# Tuning a minibinder against a CheW-like protein

The target is a CheW-like domain-containing protein from Cyanobacteriota.

Target sequence: MTNSLDSILLTTSLDSLNLKPSPPETQRRLLRFPMSHQDSALLPLEQIGEVLRVNVRDILPVPQMPGCVLGICNWRGDMLWLVDLSQLLGYLSLDQQEQLADVLVVLVVQVNEQSIGLVVSQVNDIEYHNLQHLQPAVPGVFPPKLLPFILGSLPEDQGIVLNINAISHYPLWQRHRE

Starting binder: PRRRSILERMQPHLREYYRRFLRAREEARREAREGRLERPLTREEIGMRVLERVMPDVLREIREARRQ

Backbone model:
Amino acid sequence: MTNSLDSILLTTSLDSLNLKPSPPETQRRLLRFPMSHQDSALLPLEQIGEVLRVNVRDILPVPQMPGCVLGICNWRGDMLWLVDLSQLLGYLSLDQQEQLADVLVVLVVQVNEQSIGLVVSQVNDIEYHNLQHLQPAVPGVFPPKLLPFILGSLPEDQGIVLNINAISHYPLWQRHRE
Amino acid sequence: PRRRSILERMQPHLREYYRRFLRAREEARREAREGRLERPLTREEIGMRVLERVMPDVLREIREARRQ
């Protein structure tokens, strides 16, 4: 004969011991990625719709675009812009860092209902952080182009958290007034 | 009404750009095998020719915006 109270308590304990514990409600999942050999940043996982691996040979250039625009690729039957994220943010390009491999990692994000692919050299593990503890970033240690993207700095120099929606401030994405 | 960004104006044309680029690249490969190209076309040259055909109005705007 099973005691329903004992069964509920035991089941709750087993669920709390699973291999992937639920994060506390105040913490957000963030993806860390390098911007250079020395600097990395975090992007809220909820801003990333998909992570792709794209062969460089499948990227078609579009001339007259800013240097950070690698080109376009076919994604799910549609054309996806690919942007060198390091270069966009004011760091050396992936090519200049010797990080432009044959197969690239692409973070698909949505900005103002438009999907774009942010190209990074790699992705690290998912980290959990309380964004209520974000502090203002210290100016002068980052490229000026990065500053509009900084949501804040984590305590104890754990890194900066980005808001990719700031890309709408760049000329390629700006809408002109009429 | 609101003007669209450069990206928004290009988006409807990108599938056609892609298809034409692939076709032009294949033609260039064939011509190289047959020895009919005086010099190899670069990917940028191929892209520029296709861009001019597929979205000339957008290209004109881009060129005007880049004038110093």

Every structure here, and every gain, loss or tie in binding, is a computational estimate rather than a measurement.

## Step 1

Does L14N/F21L show enhanced predicted affinity over the starting binder, our first working design? No, greatly diminished, and the variant cannot be placed reliably on the target. Both positions lie in the binder's first helix, where L14 rests against target I72, M79 and W81, and F21 covers target L60 and P61. Polar asparagine and smaller leucine probably serve these greasy surfaces less well.

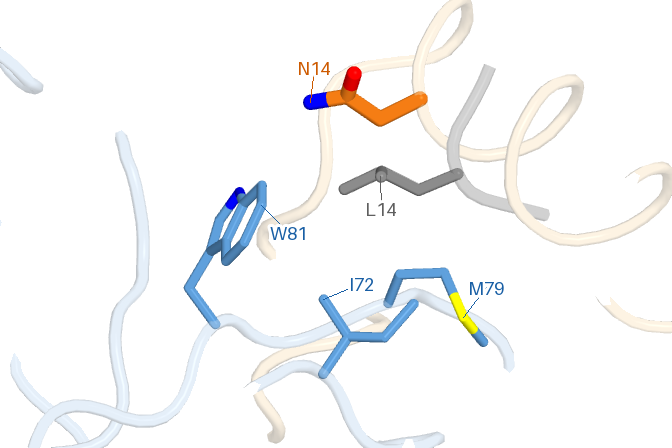
L14N, overlaid on the earlier pose, beside target I72, M79 and W81, with the old side chain gray, the new orange and the target blue. The close-ups each come from a single predicted structure, whose polar contacts are dashed; the text follows the consensus of the predictions, so the two can differ.

## Step 2

How does Y17W/Y18R/L51N affect the computed favourability of binding? It goes down sharply, leaving no trustworthy pose. Binder Y17 hydrogen-bonds to the backbone of target P61 and lies against P61, V62 and I72. Y18 meets target L60, I72 and M79, while L51, in helix 2, meets P63. Added bulk, charge or polarity could each upset this largely nonpolar fit.

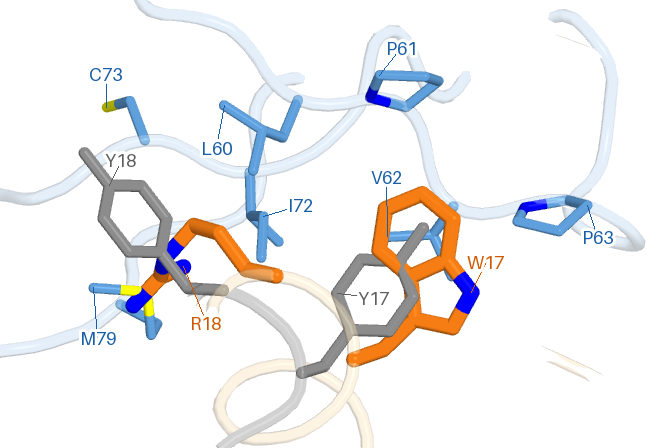
Y17W/Y18R, overlaid on the earlier pose, near target L60, P61, V62, P63, I72 and M79.

## Step 3

What is the expected affinity change for R4K/M48Q? A large decrease, with no dependable binding position. R4, in the binder's opening loop, only grazes target H176, whereas M48 in helix 2 sits against P63 and Q64. Making M48 polar is the likelier cause, though neither replacement is tested alone.

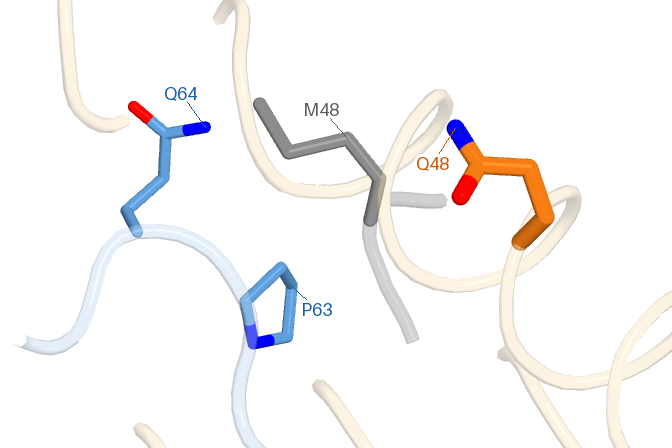
M48Q, overlaid on the earlier pose, beside target P63 and Q64.

## Step 4

Which is predicted to bind more tightly, L7V/Y17R/L51Y or the working design? The working design, by far, and the variant's placement is uncertain. L7 in helix 1 nestles against target W81, L172 and W173, and shares a backbone hydrogen bond with L172. Valine may be too short here, while the other replacements put charge beside target V62 and I72 and a bulky ring beside P63.

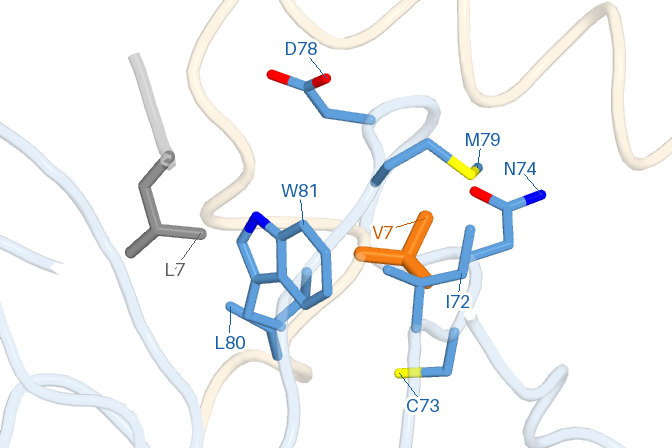
L7V, overlaid on the earlier pose, with target I72, N74, M79 and W81 among the residues drawn.

## Step 5

Should we expect R3S/R15A/R25F to leave binding intact, or change it? Change it, much for the worse, with no convincing complex predicted. Binder R3 only brushes the target's tail, and R25 only brushes target R57. R15 in helix 1 forms a salt bridge with target D78 and a hydrogen bond to the G77 backbone. Alanine can make neither, which may contribute.

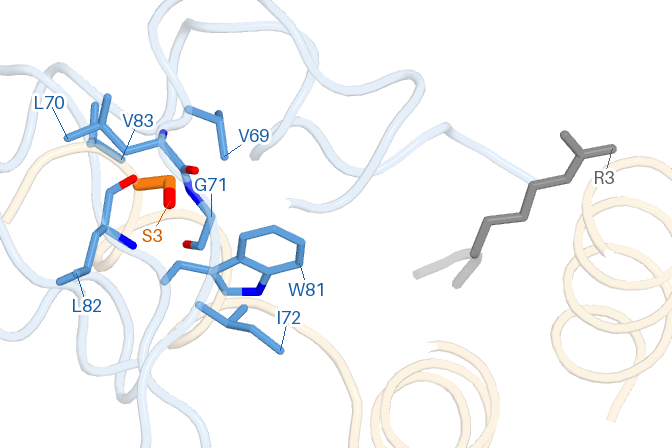
R3S, overlaid on the earlier pose, with target V69, I72, W81 and V83 among the residues drawn.

## Step 6

Is Y17N/M48I likely to make the binder stickier? No, likely far less sticky, and no clear pose emerges. Asparagine lacks the ring and reach that Y17 brings to target P61, V62 and I72. Isoleucine keeps position 48 nonpolar, but its branched shape may fit target P63 and Q64 less well than flexible methionine.

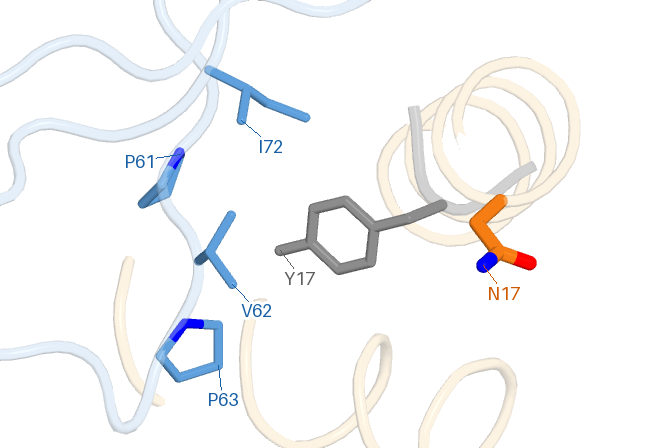
Y17N, overlaid on the earlier pose, beside target P61, V62, P63 and I72.

## Step 7

Does L7M/Y18K show enhanced predicted affinity over the working design? Yes, enhanced, and it becomes the working design. M7 keeps leucine's contacts, reaches target M65 too, and adds a hydrogen bond involving backbone with target Q114. K18 gives up target I72 but still lies along L60 and M79, so an aromatic ring seems unnecessary there. Elsewhere, binder I62 gains contact with target Q64, and binder L22 eases off L60. Methionine's longer reach may help, but the replacements share the credit.

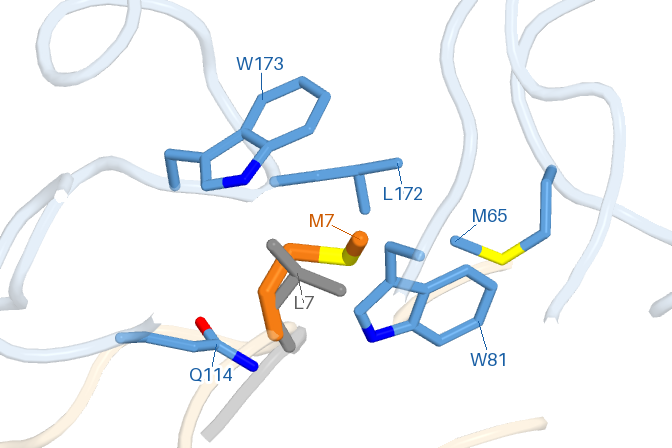
L7M among target M65, W81, Q114, L172 and W173.

## Step 8

How does L22R/R66K affect the computed favourability of binding? It drops steeply, and the pose becomes unreliable. L22 in helix 1 now only skims target L60, and R66 in helix 3 skims Q64, M65 and P66. Charge near L60 might be unwelcome, but such light contacts do not explain so large a loss.

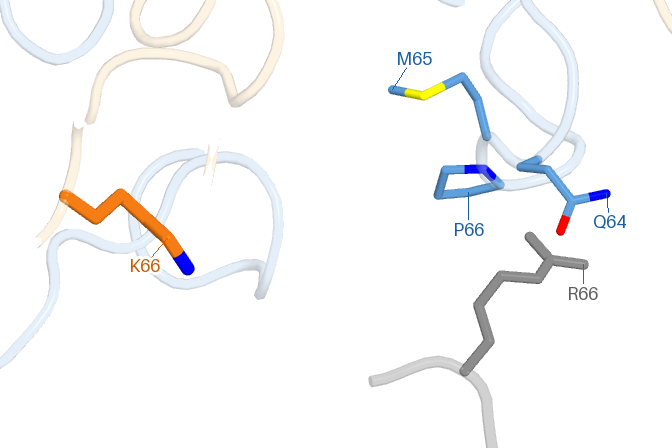
R66K, overlaid on the earlier pose, near target Q64, M65 and P66.

## Step 9

What is the expected affinity change for R4P/R66K? A decrease. Binder R4 grazes target R175, whereas proline makes no lasting contact, and K66 only brushes target Q64 and H176. M7 also loses its hydrogen bond with target Q114, perhaps because proline constrains the loop leading into helix 1.

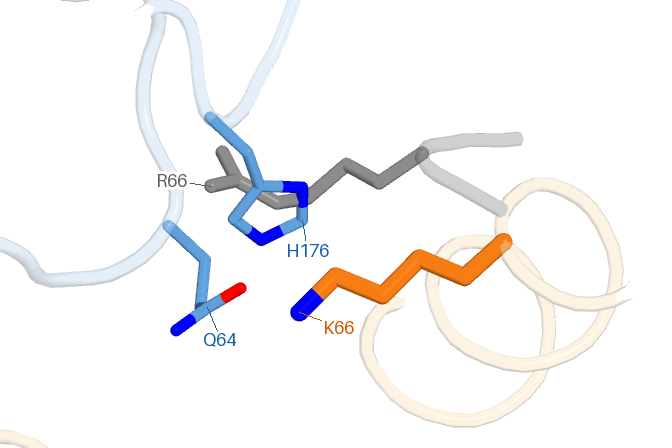
R66K near target Q64 and H176, with the old binder overlaid on the new pose.

## Step 10

Which is predicted to bind more tightly, M10R/L51G/I62L or the working design? The working design, by a wide margin. M10 in helix 1 lies against target M65 and W81, but arginine merely grazes Q64. G51 gives up target P63, and L62 in helix 3 loses Q64. The binder shifts, and M7's bond with target Q114 disappears. Losing nonpolar support on all three helices plausibly unseats it.

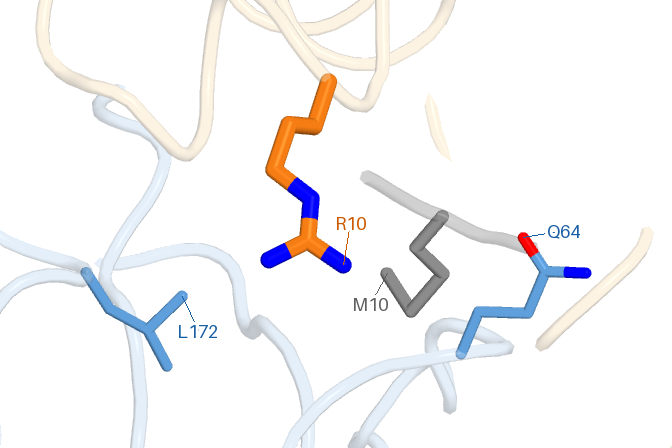
M10R with target Q64 and L172, the old binder overlaid on the new pose.

## Step 11

Should we expect M7N/Y17V/F21V to leave binding intact, or change it? Change it, greatly for the worse, with no credible placement. Asparagine puts a polar group where M7 meets target W81, L172 and W173. The valines remove the rings over target L60, P61 and V62, along with Y17's hydrogen bond. Helix 1 probably loses its grip at both ends.

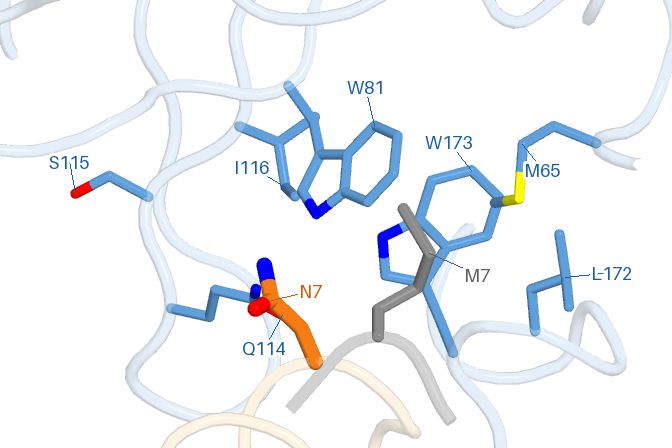
M7N, overlaid on the earlier pose, near target M65, W81, Q114, L172 and W173.

## Step 12

Is L14K/F21A/L59F likely to make the binder stickier? No, likely much less sticky, and its position cannot be pinned down. Lysine brings charge to target I72, M79 and W81, alanine leaves little to cover L60 and P61, and phenylalanine adds bulk where helix 3 meets Q64. Together with step 1, this suggests that position 14 prefers a nonpolar side chain, although F21 changes both times.

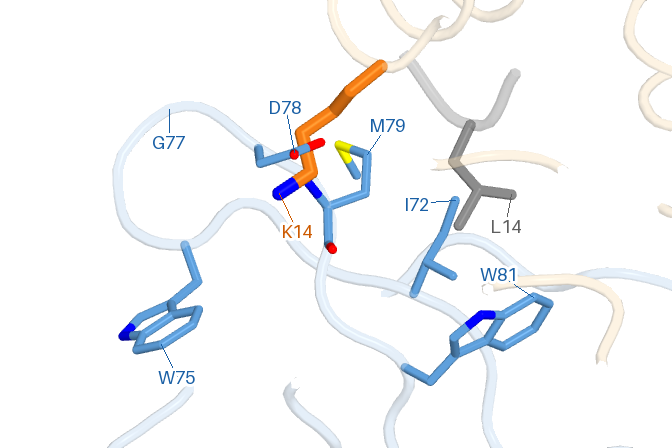
L14K, overlaid on the earlier pose, near target I72, M79 and W81.

## Step 13

Does F21L/L51V show enhanced predicted affinity over the working design? No, sharply diminished, without a dependable pose. Both replacements stay hydrophobic but shrink the side chains facing target L60, P61 and P63. This proline-rich loop appears to need the right size and shape as well as greasiness.

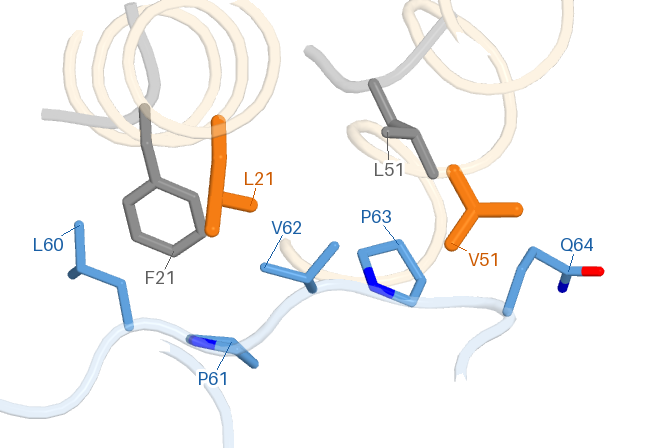
F21L/L51V, overlaid on the earlier pose, along target L60 through Q64.

## Step 14

How does E8N/Y17R affect the computed favourability of binding? It falls a long way, and no pose is convincing. Neutral asparagine cannot keep the salt bridge between E8 in helix 1 and target R175. Arginine can donate hydrogen bonds, but is probably a poor substitute for Y17's ring against target V62 and I72.

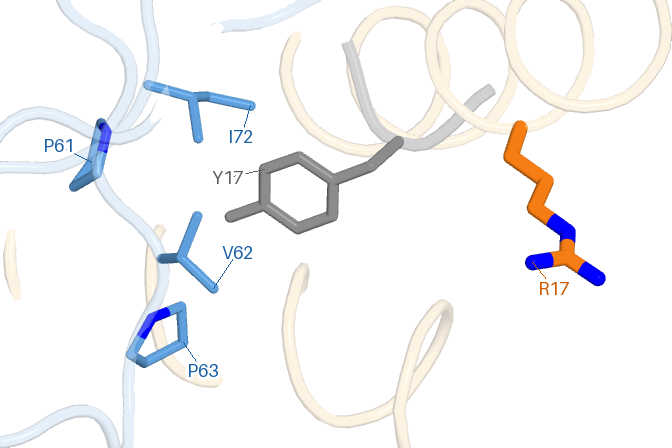
Y17R, overlaid on the earlier pose, beside target P61, V62, P63 and I72.

## Step 15

What is the expected affinity change for R2P/A32Y/R66K? An increase, making this the working design. P2 lightly meets the target's tail at R175 to R177, which R2 did not hold, while position 32 in helix 1 still has no lasting contact. K66 now rests against target Q64 and hydrogen-bonds to its backbone.

Binder M7 trades contact with target M65 for a hydrogen bond involving backbone with W81. Binder K18 reaches target N74 and binder I62 reaches M65, while R15 loses its bond to G77. Since R66K also appears in the losses of steps 8 and 9, it cannot simply take the credit.

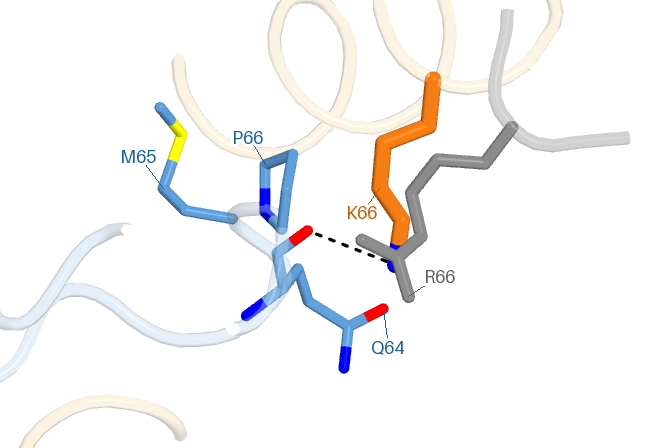
R66K beside target Q64, M65 and P66.

## Step 16

Which is predicted to bind more tightly, K18R/G47M/K66P or the working design? The working design, by a long way. R18 keeps lysine's contacts with target L60, N74 and M79 but lacks its hydrogen bond to N74. M47 in helix 2 gains contact with target P61, V62 and P63, while proline at 66 abandons Q64. Despite other new contacts, binder S5 and I6 release target W173 and L172. Filling the space at G47 may push the binder out of register.

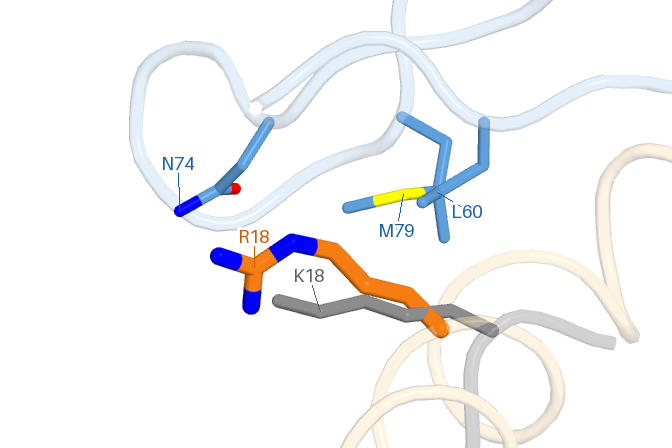
K18R beside target L60, N74 and M79.

## Step 17

Should we expect R3H/K66R/Q68F to leave binding intact, or change it? Leave it about intact, so the working design stays. Histidine loses R3's salt bridge to target E178 and backbone bond with H176, but leans against H176 and R177. R66 holds target Q64 as lysine does. At the binder's tip, F68 keeps contact with H176 without glutamine's hydrogen bond. These outer polar bonds appear replaceable.

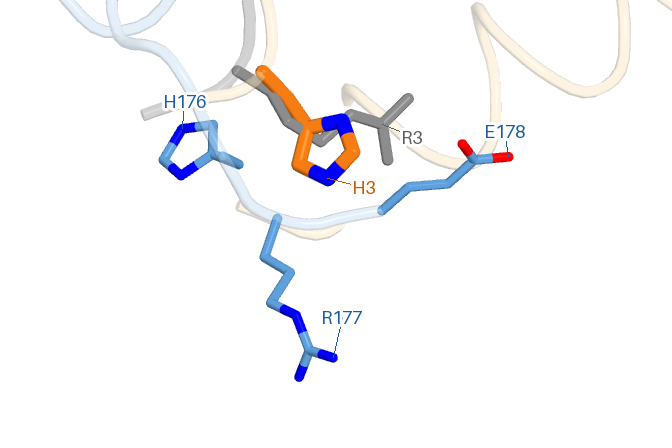
R3H beside target H176, R177 and E178.

## Step 18

Is Y17F/R43I/K66S likely to make the binder stickier? No, likely far less sticky, and it adopts a different pose. F17 touches target L60 and P61 but has no hydroxyl to bond with P61. R43 in helix 2 bonds to the backbone of target I59 and lies against P61, whereas I43 ends up by V56, D95 and L100. S66 leaves target Q64 for R175. The lost bonds to the target's backbone may be what orients the binder.

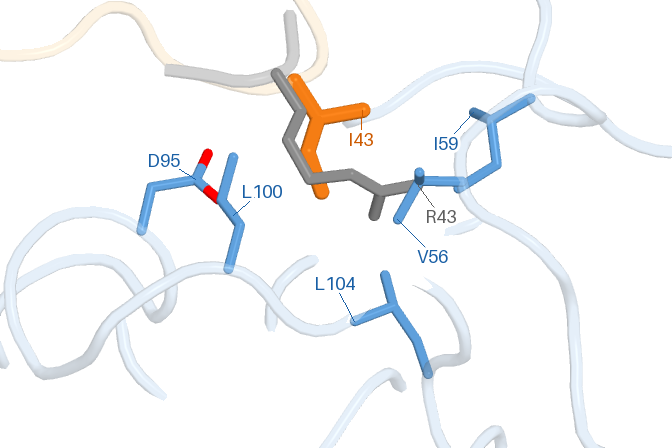
R43I with target V56, I59, D95 and L100, the old binder overlaid on the new pose.

## What this target wants

The best design comes from step 15 and carries R2P/L7M/Y18K/A32Y/R66K. It is predicted to bind far better than the starting binder, with a confidently modelled interface.

Final binder: PPRRSIMERMQPHLREYKRRFLRAREEARREYREGRLERPLTREEIGMRVLERVMPDVLREIREAKRQ

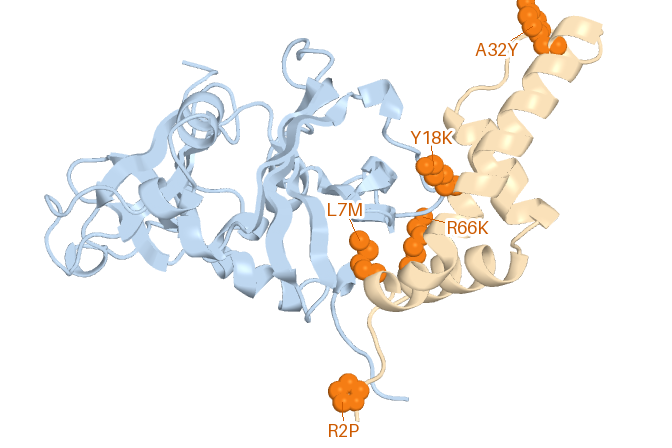
The final complex, with the target pale blue, the binder pale orange and side chains that differ from the start as orange spheres.

Because replacements always come in groups, preferences at single positions are inferences. The predictions favor a nonpolar face on helix 1, with binder M7, M10 and L14 around target W81 and its neighbours. They favor tyrosine at 17 and phenylalanine at 21 over target L60 to V62, with M48 and L51 against P63.

Around this core, they favor polar side chains that reach particular partners: binder E8 to target R175, K18 to N74, R43 to the I59 backbone, and lysine or arginine at 66 to the Q64 backbone. Positions 3 and 68 look more forgiving. The predictions argue against shrinking the core's nonpolar side chains, making them polar or charged, replacing Y17, or relying on added contacts that cost the binder its existing grip.